Designing a minibinder against an actinomycete MarR-type protein

A tryptophan, the only one in the sequence, sits on a helix at one side of the binding site of this HTH marR-type domain-containing protein from Actinomycetota. Nearby lie charged side chains, a short loop and a helix that carries adjacent glycines. Every structure and every statement about binding here comes from computational prediction, not from measurement.

Target sequence: MELTVLFDQLVRFETELWNAVDARLRRDFQLPLARFEPMKAIDEVPSCRVQDIAARLSITIGGTSKLVDRIESAGHCRRVANPRDRRSSLIELTPRGRRLLVEAGRAFDEELATRIGSAVTPRQLAQFTSVLERLRAHSAAVDGPGPLTAAAAGRSDIA

Starting binder, 88 residues: NELLEFIRLMFFIRRALRNADEELREKFEEYSEKFRELIREARRSKGNPKGEKEVAKKLEEFARMLEGFMDEVMDAEDRKMARERERR

Predicted complex (target, then binder):
Amino acid sequence: MELTVLFDQLVRFETELWNAVDARLRRDFQLPLARFEPMKAIDEVPSCRVQDIAARLSITIGGTSKLVDRIESAGHCRRVANPRDRRSSLIELTPRGRRLLVEAGRAFDEELATRIGSAVTPRQLAQFTSVLERLRAHSAAVDGPGPLTAAAAGRSDIA
Amino acid sequence: NELLEFIRLMFFIRRALRNADEELREKFEEYSEKFRELIREARRSKGNPKGEKEVAKKLEEFARMLEGFMDEVMDAEDRKMARERERR
Repeated sequence: MELTVLFDQLVRFETELWNAVDARLRRDFQLPLARFEPMKAIDEVPSCRVQDIAARLSITIGGTSKLVDRIESAGHCRRVANPRDRRSSLIELTPRGRRLLVEAGRAFDEELATRIGSAVTPRQLAQFTSVLERLRAHSAAVDGPGPLTAAAAGRSDIA
Repeated sequence: NELLEFIRLMFFIRRALRNADEELREKFEEYSEKFRELIREARRSKGNPKGEKEVAKKLEEFARMLEGFMDEVMDAEDRKMARERERR
């Protein structure tokens, strides 16, 4: 009974948080959160390729390539020649894309501070983070690589 | 492995549809039903190499359709955001 309530609360909070951040980024920057995340990956991964972004997002390479095309069309990144492998491209943020990432990143952090940081003490947050890390490590040990992410995708319609 | 990536792509698209027109959301429901049918077929074909090969082929076709739909959703988002910017 208590674990069922916990499950429901986790799903609802994740959805609410994601939607709130997405709404903030769309409102202030005309930037869906779904496009902000790949831009972060491009900035964080040295010599970034489409497959590196796909791994970070855990979606298909084809879907990721479509996202990159859209970000490039908006002027926020570009595909450049890969000197080590001419059959693949590196992905780099443009100066405009980097400025957008910085400004949207501040708004992202502010929304998290409001929705999480202001609601709990630093001690409570550290404890929650520690528990969540333990749960994720246990899940990985129980299943091995793979199936846990599938379960997360399908659960939002019951609550 | 590939199945998980499809599930995550479906989830990603569902989130992108938050602000989409009803027509796009209805189309996503059609893709969702097609995906569920493919999952059921995959289960029925387990242990049957011929059936497994056919389902894999259908999943490849589904992936291309889903990636094309993702473009459609992103186009609609871009048009909507452009209209809202002009109204300000």

The binder's first helix runs past target Trp18 and the loop from Ser58 to Thr60. Its third helix crosses target Gly63 and Leu67 and sets acidic side chains against target Arg26, Arg35, Lys66 and Arg70. Each trial makes substitutions in the parent, the best binder so far, and is judged against it.

Trial 1. E67T/M70T is predicted to impair binding. In the parent, binder Glu67 hydrogen-bonds to target Thr60 and the Gly63 backbone, while binder Met70 rests on target Gly63 and Leu67. Threonine is shorter than either and less suited to a helix, so lost reach or helix stability may be responsible. The variant cannot be placed reliably on the target and is dropped.

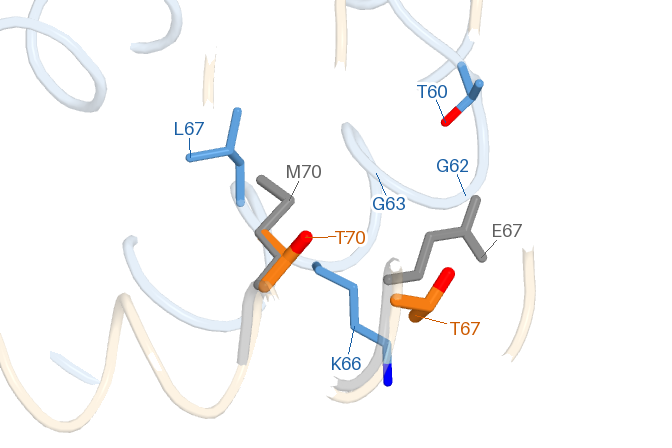
E67T/M70T overlaid on the parent's pose near target Thr60, Gly63 and Leu67, with old side chains gray, new ones orange and target residues blue. Dashes in these pictures mark polar contacts in a single prediction; the text goes by what most predictions agree on, which may be fewer bonds.

Trial 2. I7R is predicted to boost binding greatly. Binder Ile7 has no consistent partner, whereas the long arginine donates a hydrogen bond to the backbone of target Arg155, near the C terminus. The binder shifts, and its Glu67 gives up the bonds to target Thr60 and Gly63, so the gain may reflect the new placement as well as the new bond. This variant becomes the parent.

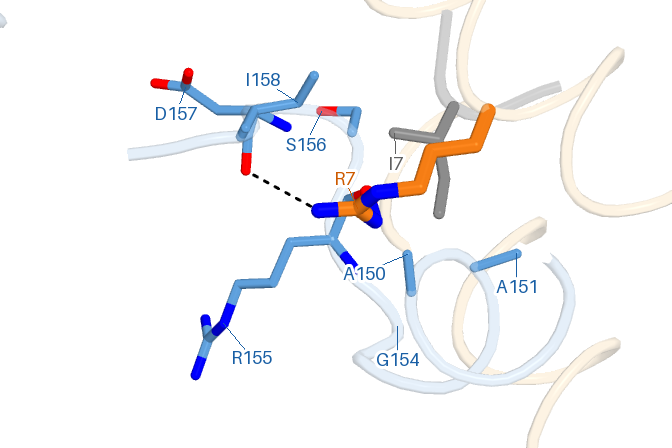
I7R beside target Ala151, Gly154 and Arg155.

Trial 3. R7F underperforms badly in silico. Phenylalanine cannot replace the hydrogen bond to the target Arg155 backbone and finds no lasting contact of its own. The pose moves, bringing binder Arg18 against target Trp18. Since isoleucine also fares poorly here, position 7 appears to prefer a long polar side chain to a hydrophobic one. Arg7 stays.

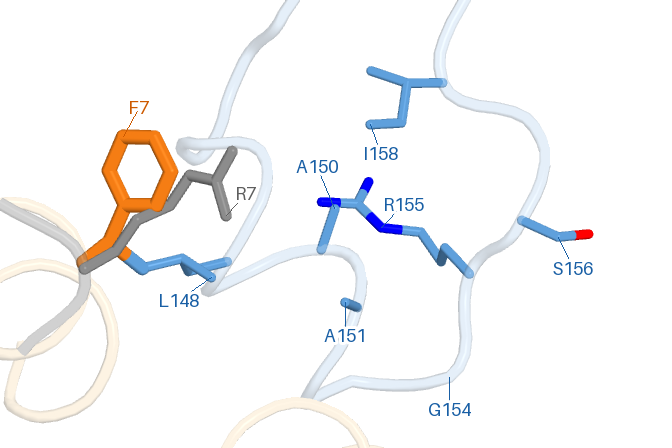
R7F near target Leu148, Ala151 and Arg155.

Trial 4. M74I is predicted to diminish binding sharply. Binder Met74 lies against target Arg35, Lys66 and Arg70, whose long side chains offer hydrocarbon surface beneath their charged tips. Isoleucine is also hydrophobic, but it branches right beside the backbone and may fit this space or the helix poorly. No dependable pose emerges, and the parent is retained.

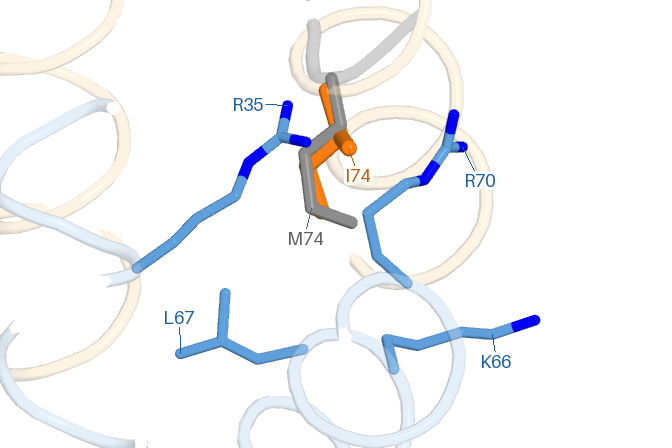
M74I overlaid on the parent's pose among target Arg35, Lys66, Leu67 and Arg70.

Trial 5. E77F/R88E is predicted to impair binding severely. Binder Glu77 forms salt bridges with target Arg26 and Arg35, while binder Arg88 only grazes target Arg27 and Gln30. Removing the carboxylate at 77 is the likelier cause, although the substitutions are not tested separately and the variant's placement is uncertain. Both are discarded.

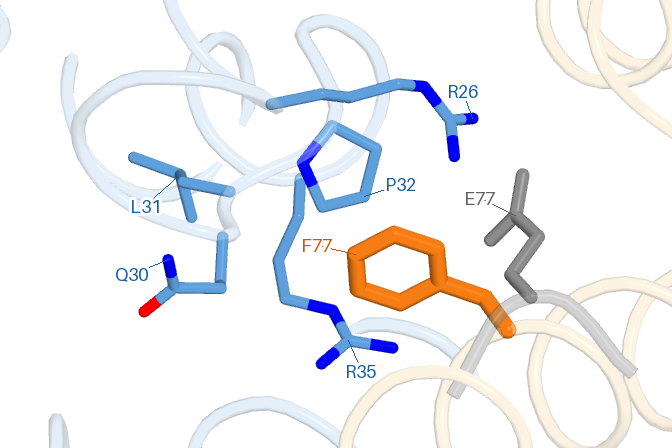
E77F near target Arg26, Pro32 and Arg35.

Trial 6. R7H/F12M/M74I falls far short of the parent in silico. It replaces the arginine that reaches target Arg155, removes the ring lying on target Ala34 and Leu67, and repeats the isoleucine of trial 4. No trustworthy pose results. M74I alone could account for the decline, so little is learned about the other substitutions, and none is kept.

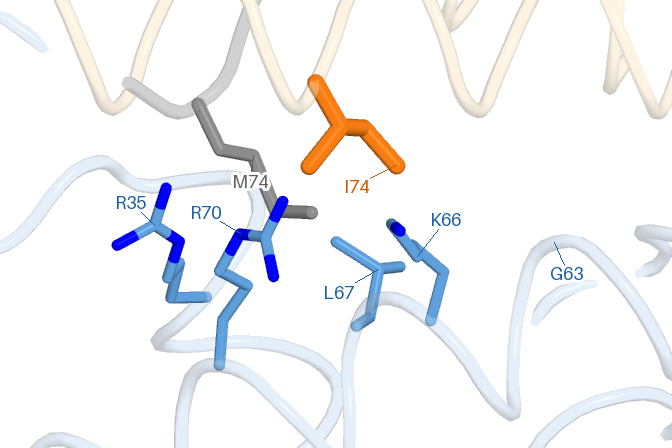
M74I amid target Arg35, Lys66, Leu67 and Arg70.

Trial 7. D75W/R88W is predicted to diminish binding. Binder Trp75 leans on target Arg70 but cannot supply the salt bridge that aspartate makes, and binder Trp88 has no regular partner. In the shifted pose, binder Glu67 regains its bond to target Thr60, but binder Asp71 loses its salt bridge to target Lys66 and binder Met74 leaves target Arg35. Aromatic packing seems a poor exchange for charge pairing here, and the parent stands.

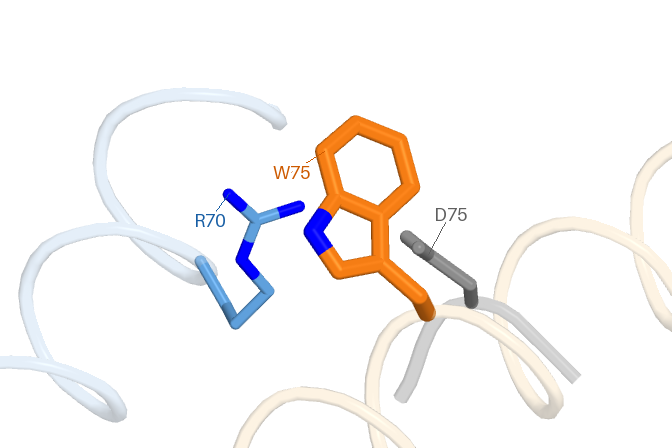
D75W next to target Arg70.

Trial 8. L4E/E5R/L9F underperforms in silico. Binder position 4 remains out of steady contact. Binder Glu5 rests on target Ile59, whereas Arg5 merely brushes the loop, and binder Phe9 keeps leucine's contacts with target Ile59 and Thr60 but loses Gly63. The binder moves and gains contacts elsewhere, including a hydrogen bond from its Asn19 to target Asp22. A looser fit along the loop may outweigh these gains, and the variant is set aside.

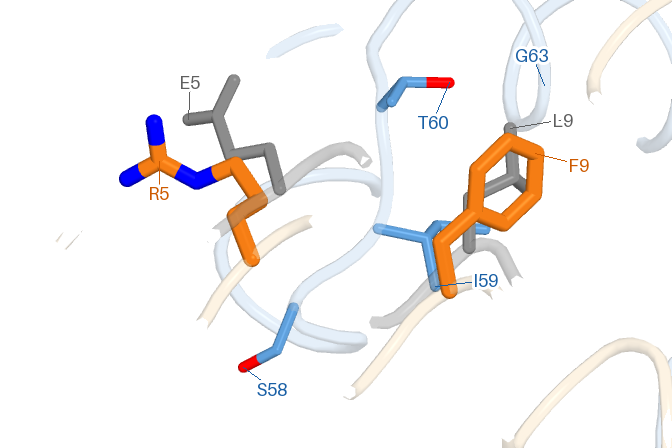
L9F and E5R along target Ser58, Ile59, Thr60 and Gly63.

Trial 9. R36F is predicted to impair binding. Neither arginine nor phenylalanine at this position in the binder's second helix touches the target consistently. The pose changes, but the contacts do not explain the result. Arg36 is retained.

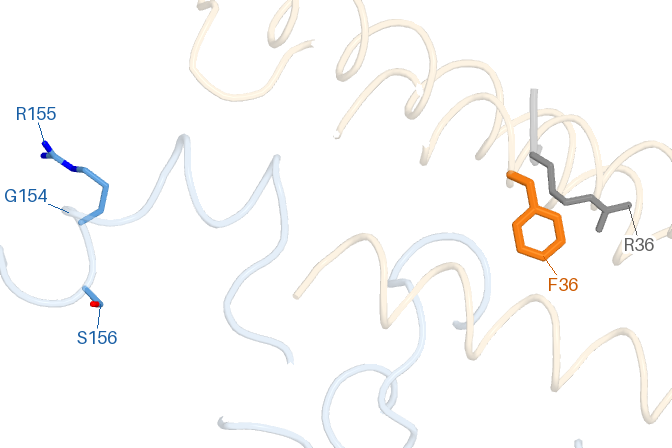
R36F with target Gly154, Arg155 and Ser156.

Trial 10. With R7Q/R8H/L9H, predicted binding is greatly diminished. In the parent, binder Arg7 bonds to target Arg155, binder Arg8 bonds to target Ser58, and binder Leu9 covers target Ile59, Thr60 and Gly63. Shortening the arginines and making position 9 polar plausibly loosens this whole stretch, but there is no reliable pose to confirm it. The parent is unchanged.

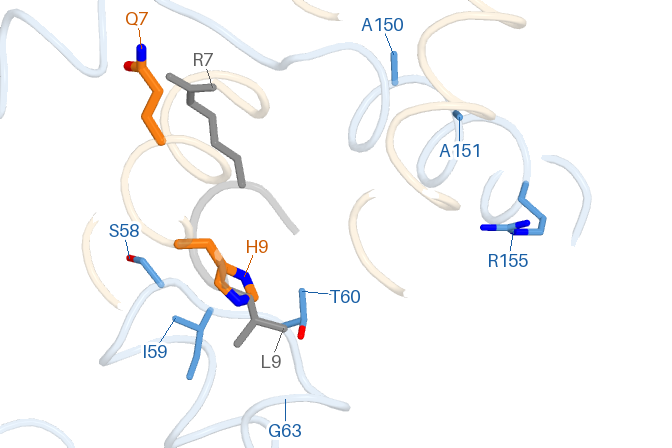
L9H and R7Q near target Ile59, Thr60, Gly63 and Arg155.

Trial 11. R8N/M70F is predicted to improve binding. Binder Asn8 stays against target Ser58 and now hydrogen-bonds to its backbone. Binder Phe70 spans target Gly63 and Leu67, where methionine in the parent reaches only the glycine. Because glycine has no side chain, it leaves room for a flat ring to approach the helix. As the pose adjusts, binder Glu67 recovers its bonds to target Thr60 and Gly63, while binder Asp71 loses its salt bridge to target Lys66. Either substitution may contribute, and both enter the new parent.

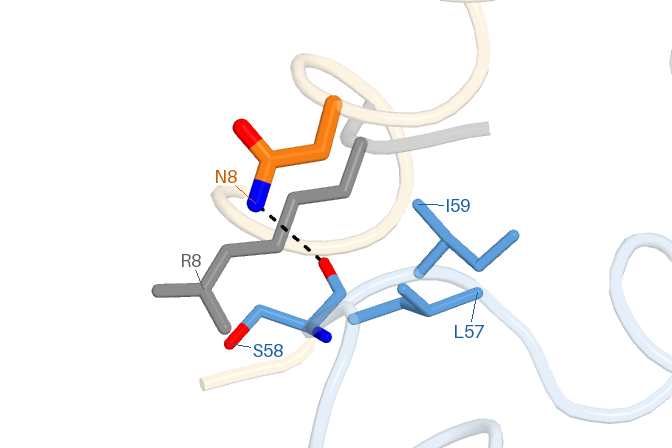
R8N beside target Leu57, Ser58 and Ile59.

Trial 12. L9E/F12E/R85Q underperforms by a wide margin in silico. In the parent, binder Leu9 sits on target Gly63, binder Phe12 on target Ala34, Ile59 and Leu67, and binder Arg85 on target Gln30. Glutamates at 9 and 12 would press charge against nonpolar surface, a probable reason why no convincing pose is found. The variant is rejected.

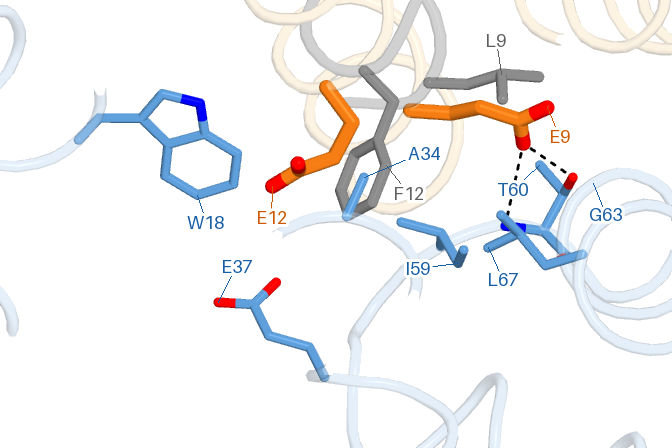
F12E and L9E facing target Ala34, Ile59, Gly63 and Leu67.

Trial 13. L3R/R15L is predicted to impair binding markedly. Binder Arg15 both lies on target Trp18 and pairs with target Glu14; leucine preserves only the packing. Binder Arg3, at a previously idle position, just skims target Asp143. Binder Glu2 gains contacts with target Gly146 and Thr149, and binder Phe11 with target Trp18, but binder Phe6, Asn8 and Leu9 lose packing against the target. The missing salt bridge is a plausible cause, though it is not isolated. Neither substitution is kept.

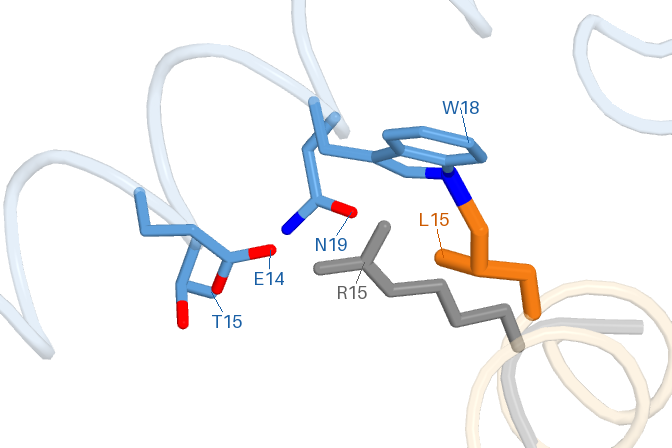
R15L beside target Glu14 and Trp18.

Trial 14. F12I/R14E/M74L is predicted to boost binding substantially. Binder Ile12 keeps target Ala34 and Ile59 but releases Leu67, and binder position 14 has no steady partner before or after. Binder Leu74 retains methionine's packing on target Lys66, Leu67 and Arg70; it branches farther from the backbone than isoleucine and suits a helix better. Binder Glu2 and Leu59 now engage target Gly146, Pro147 and Thr149, while binder Asp78 loses its salt bridge to target Arg70. The added contact near the target's C terminus may explain the gain, which cannot be assigned to any one substitution. All three pass into the new parent.

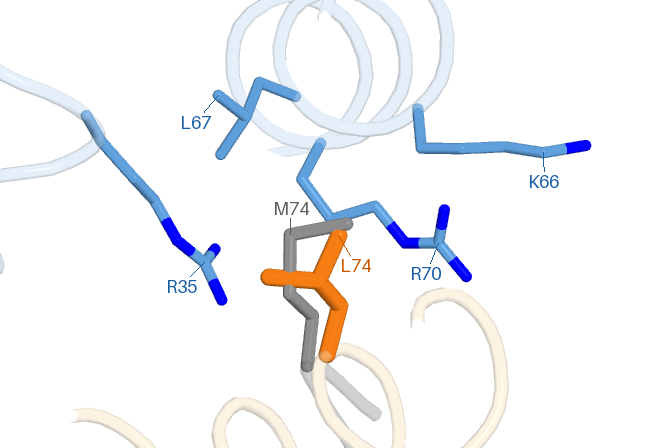
M74L among target Arg35, Lys66, Leu67 and Arg70.

Trial 15. F28Y leaves predicted binding essentially unchanged. This residue in the binder's second helix makes no steady target contact with or without the hydroxyl group. Binder Leu59 slips off target Leu148, at no evident cost. The parent keeps Phe28.

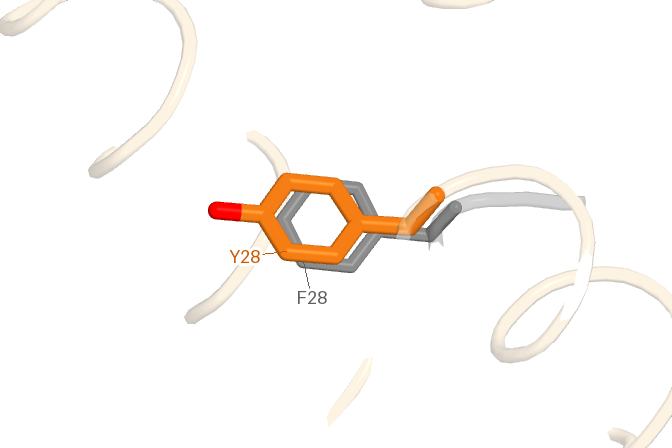
F28Y, with no target residue close enough to be drawn.

Trial 16. E2D/F6L/E77R is predicted to diminish binding greatly. Binder Glu2 hydrogen-bonds to target Gly146 and Thr149, contacts that the shorter aspartate does not hold. Binder Leu6 still touches target Thr60, as phenylalanine does. Binder Arg77 trades the salt bridges to target Arg26 and Arg35 for one to Asp22, and brings positive charge close to Arg26. The pose shifts, and binder Leu3 and Leu59 leave target Pro147. Both lost reach and repulsion may contribute, and the variant is dropped.

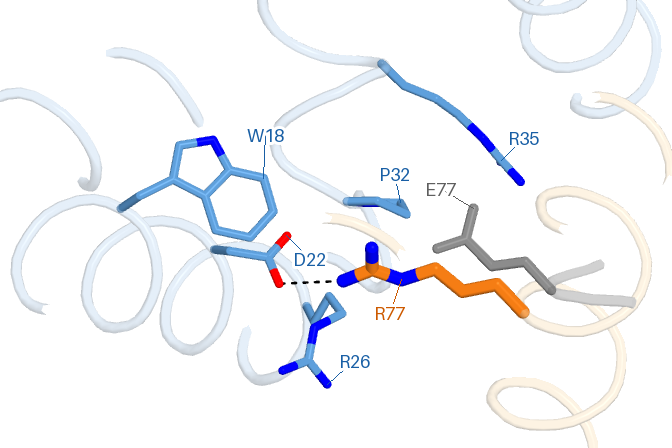
E77R near target Asp22, Arg26 and Arg35.

Trial 17. R85A performs about as well as the parent in silico. Binder Arg85 lies against target Gln30, which alanine scarcely reaches. This peripheral contact evidently contributes little, and the parent is retained.

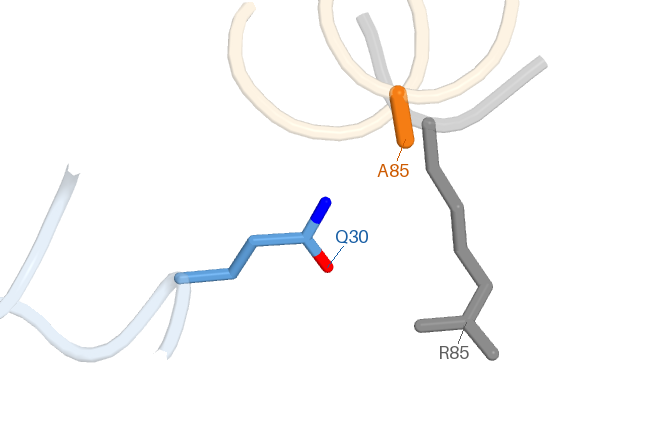
R85A beside target Gln30.

Trial 18. E5Q/F28Y has no appreciable effect on predicted binding. Binder Gln5 rests on target Ser58, Ile59 and Thr60 just as glutamate does, suggesting that shape matters more than negative charge here. Binder Tyr28 again has no steady partner. Neither substitution is adopted.

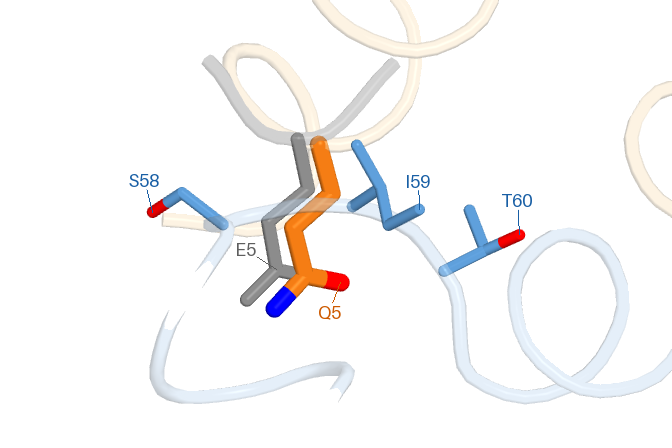
E5Q against target Ser58, Ile59 and Thr60.

The best design is the variant from trial 14, carrying I7R/R8N/F12I/R14E/M70F/M74L. It far outperforms the starting binder in silico, and its interface is modelled with confidence.

Final sequence: NELLEFRNLMFIIERALRNADEELREKFEEYSEKFRELIREARRSKGNPKGEKEVAKKLEEFARMLEGFFDEVLDAEDRKMARERERR

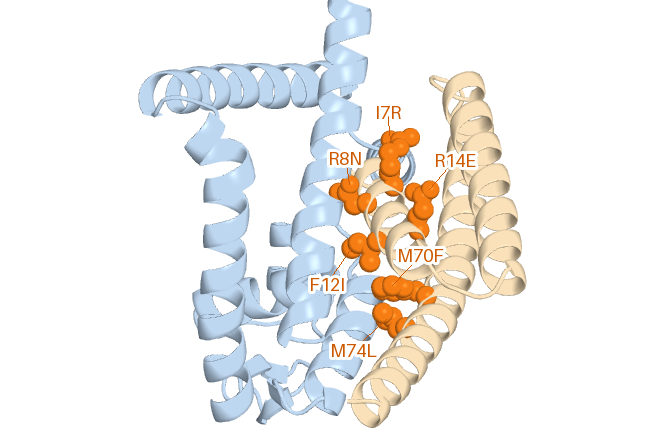
The final complex, with the target pale blue, the binder pale orange and side chains that differ from the start as orange spheres.

For this target, the predictions favor a nonpolar center with matched charges around it. Binder positions 9, 12, 70 and 74 cover target Ala34, Ile59, Gly63 and Leu67, and the best design fills them with leucine, isoleucine, phenylalanine and leucine. Acidic binder residues at 71, 75, 77 and 78 face target Arg26, Arg35, Lys66 and Arg70. On the other side, binder Arg15 lies on target Trp18 and pairs with target Glu14, while binder Arg18 pairs with target Asp22.

The favored design also makes hydrogen bonds to the target backbone, from binder Asn8 to Ser58, binder Glu67 to Gly63, and binder Glu2 to Gly146 and Thr149. Arginine is preferred at binder position 7, although its bond to target Arg155 is absent from the final model. Binder positions 28 and 85 tolerate the substitutions tried.

The clearest things to avoid, each tested alone, are isoleucine at binder position 74, isoleucine or phenylalanine at 7, and phenylalanine at 36. Combined substitutions also argue against charge at 9 and 12, threonine at 67 and 70, a shorter side chain at 2, and giving up the salt bridges at 15, 75 or 77.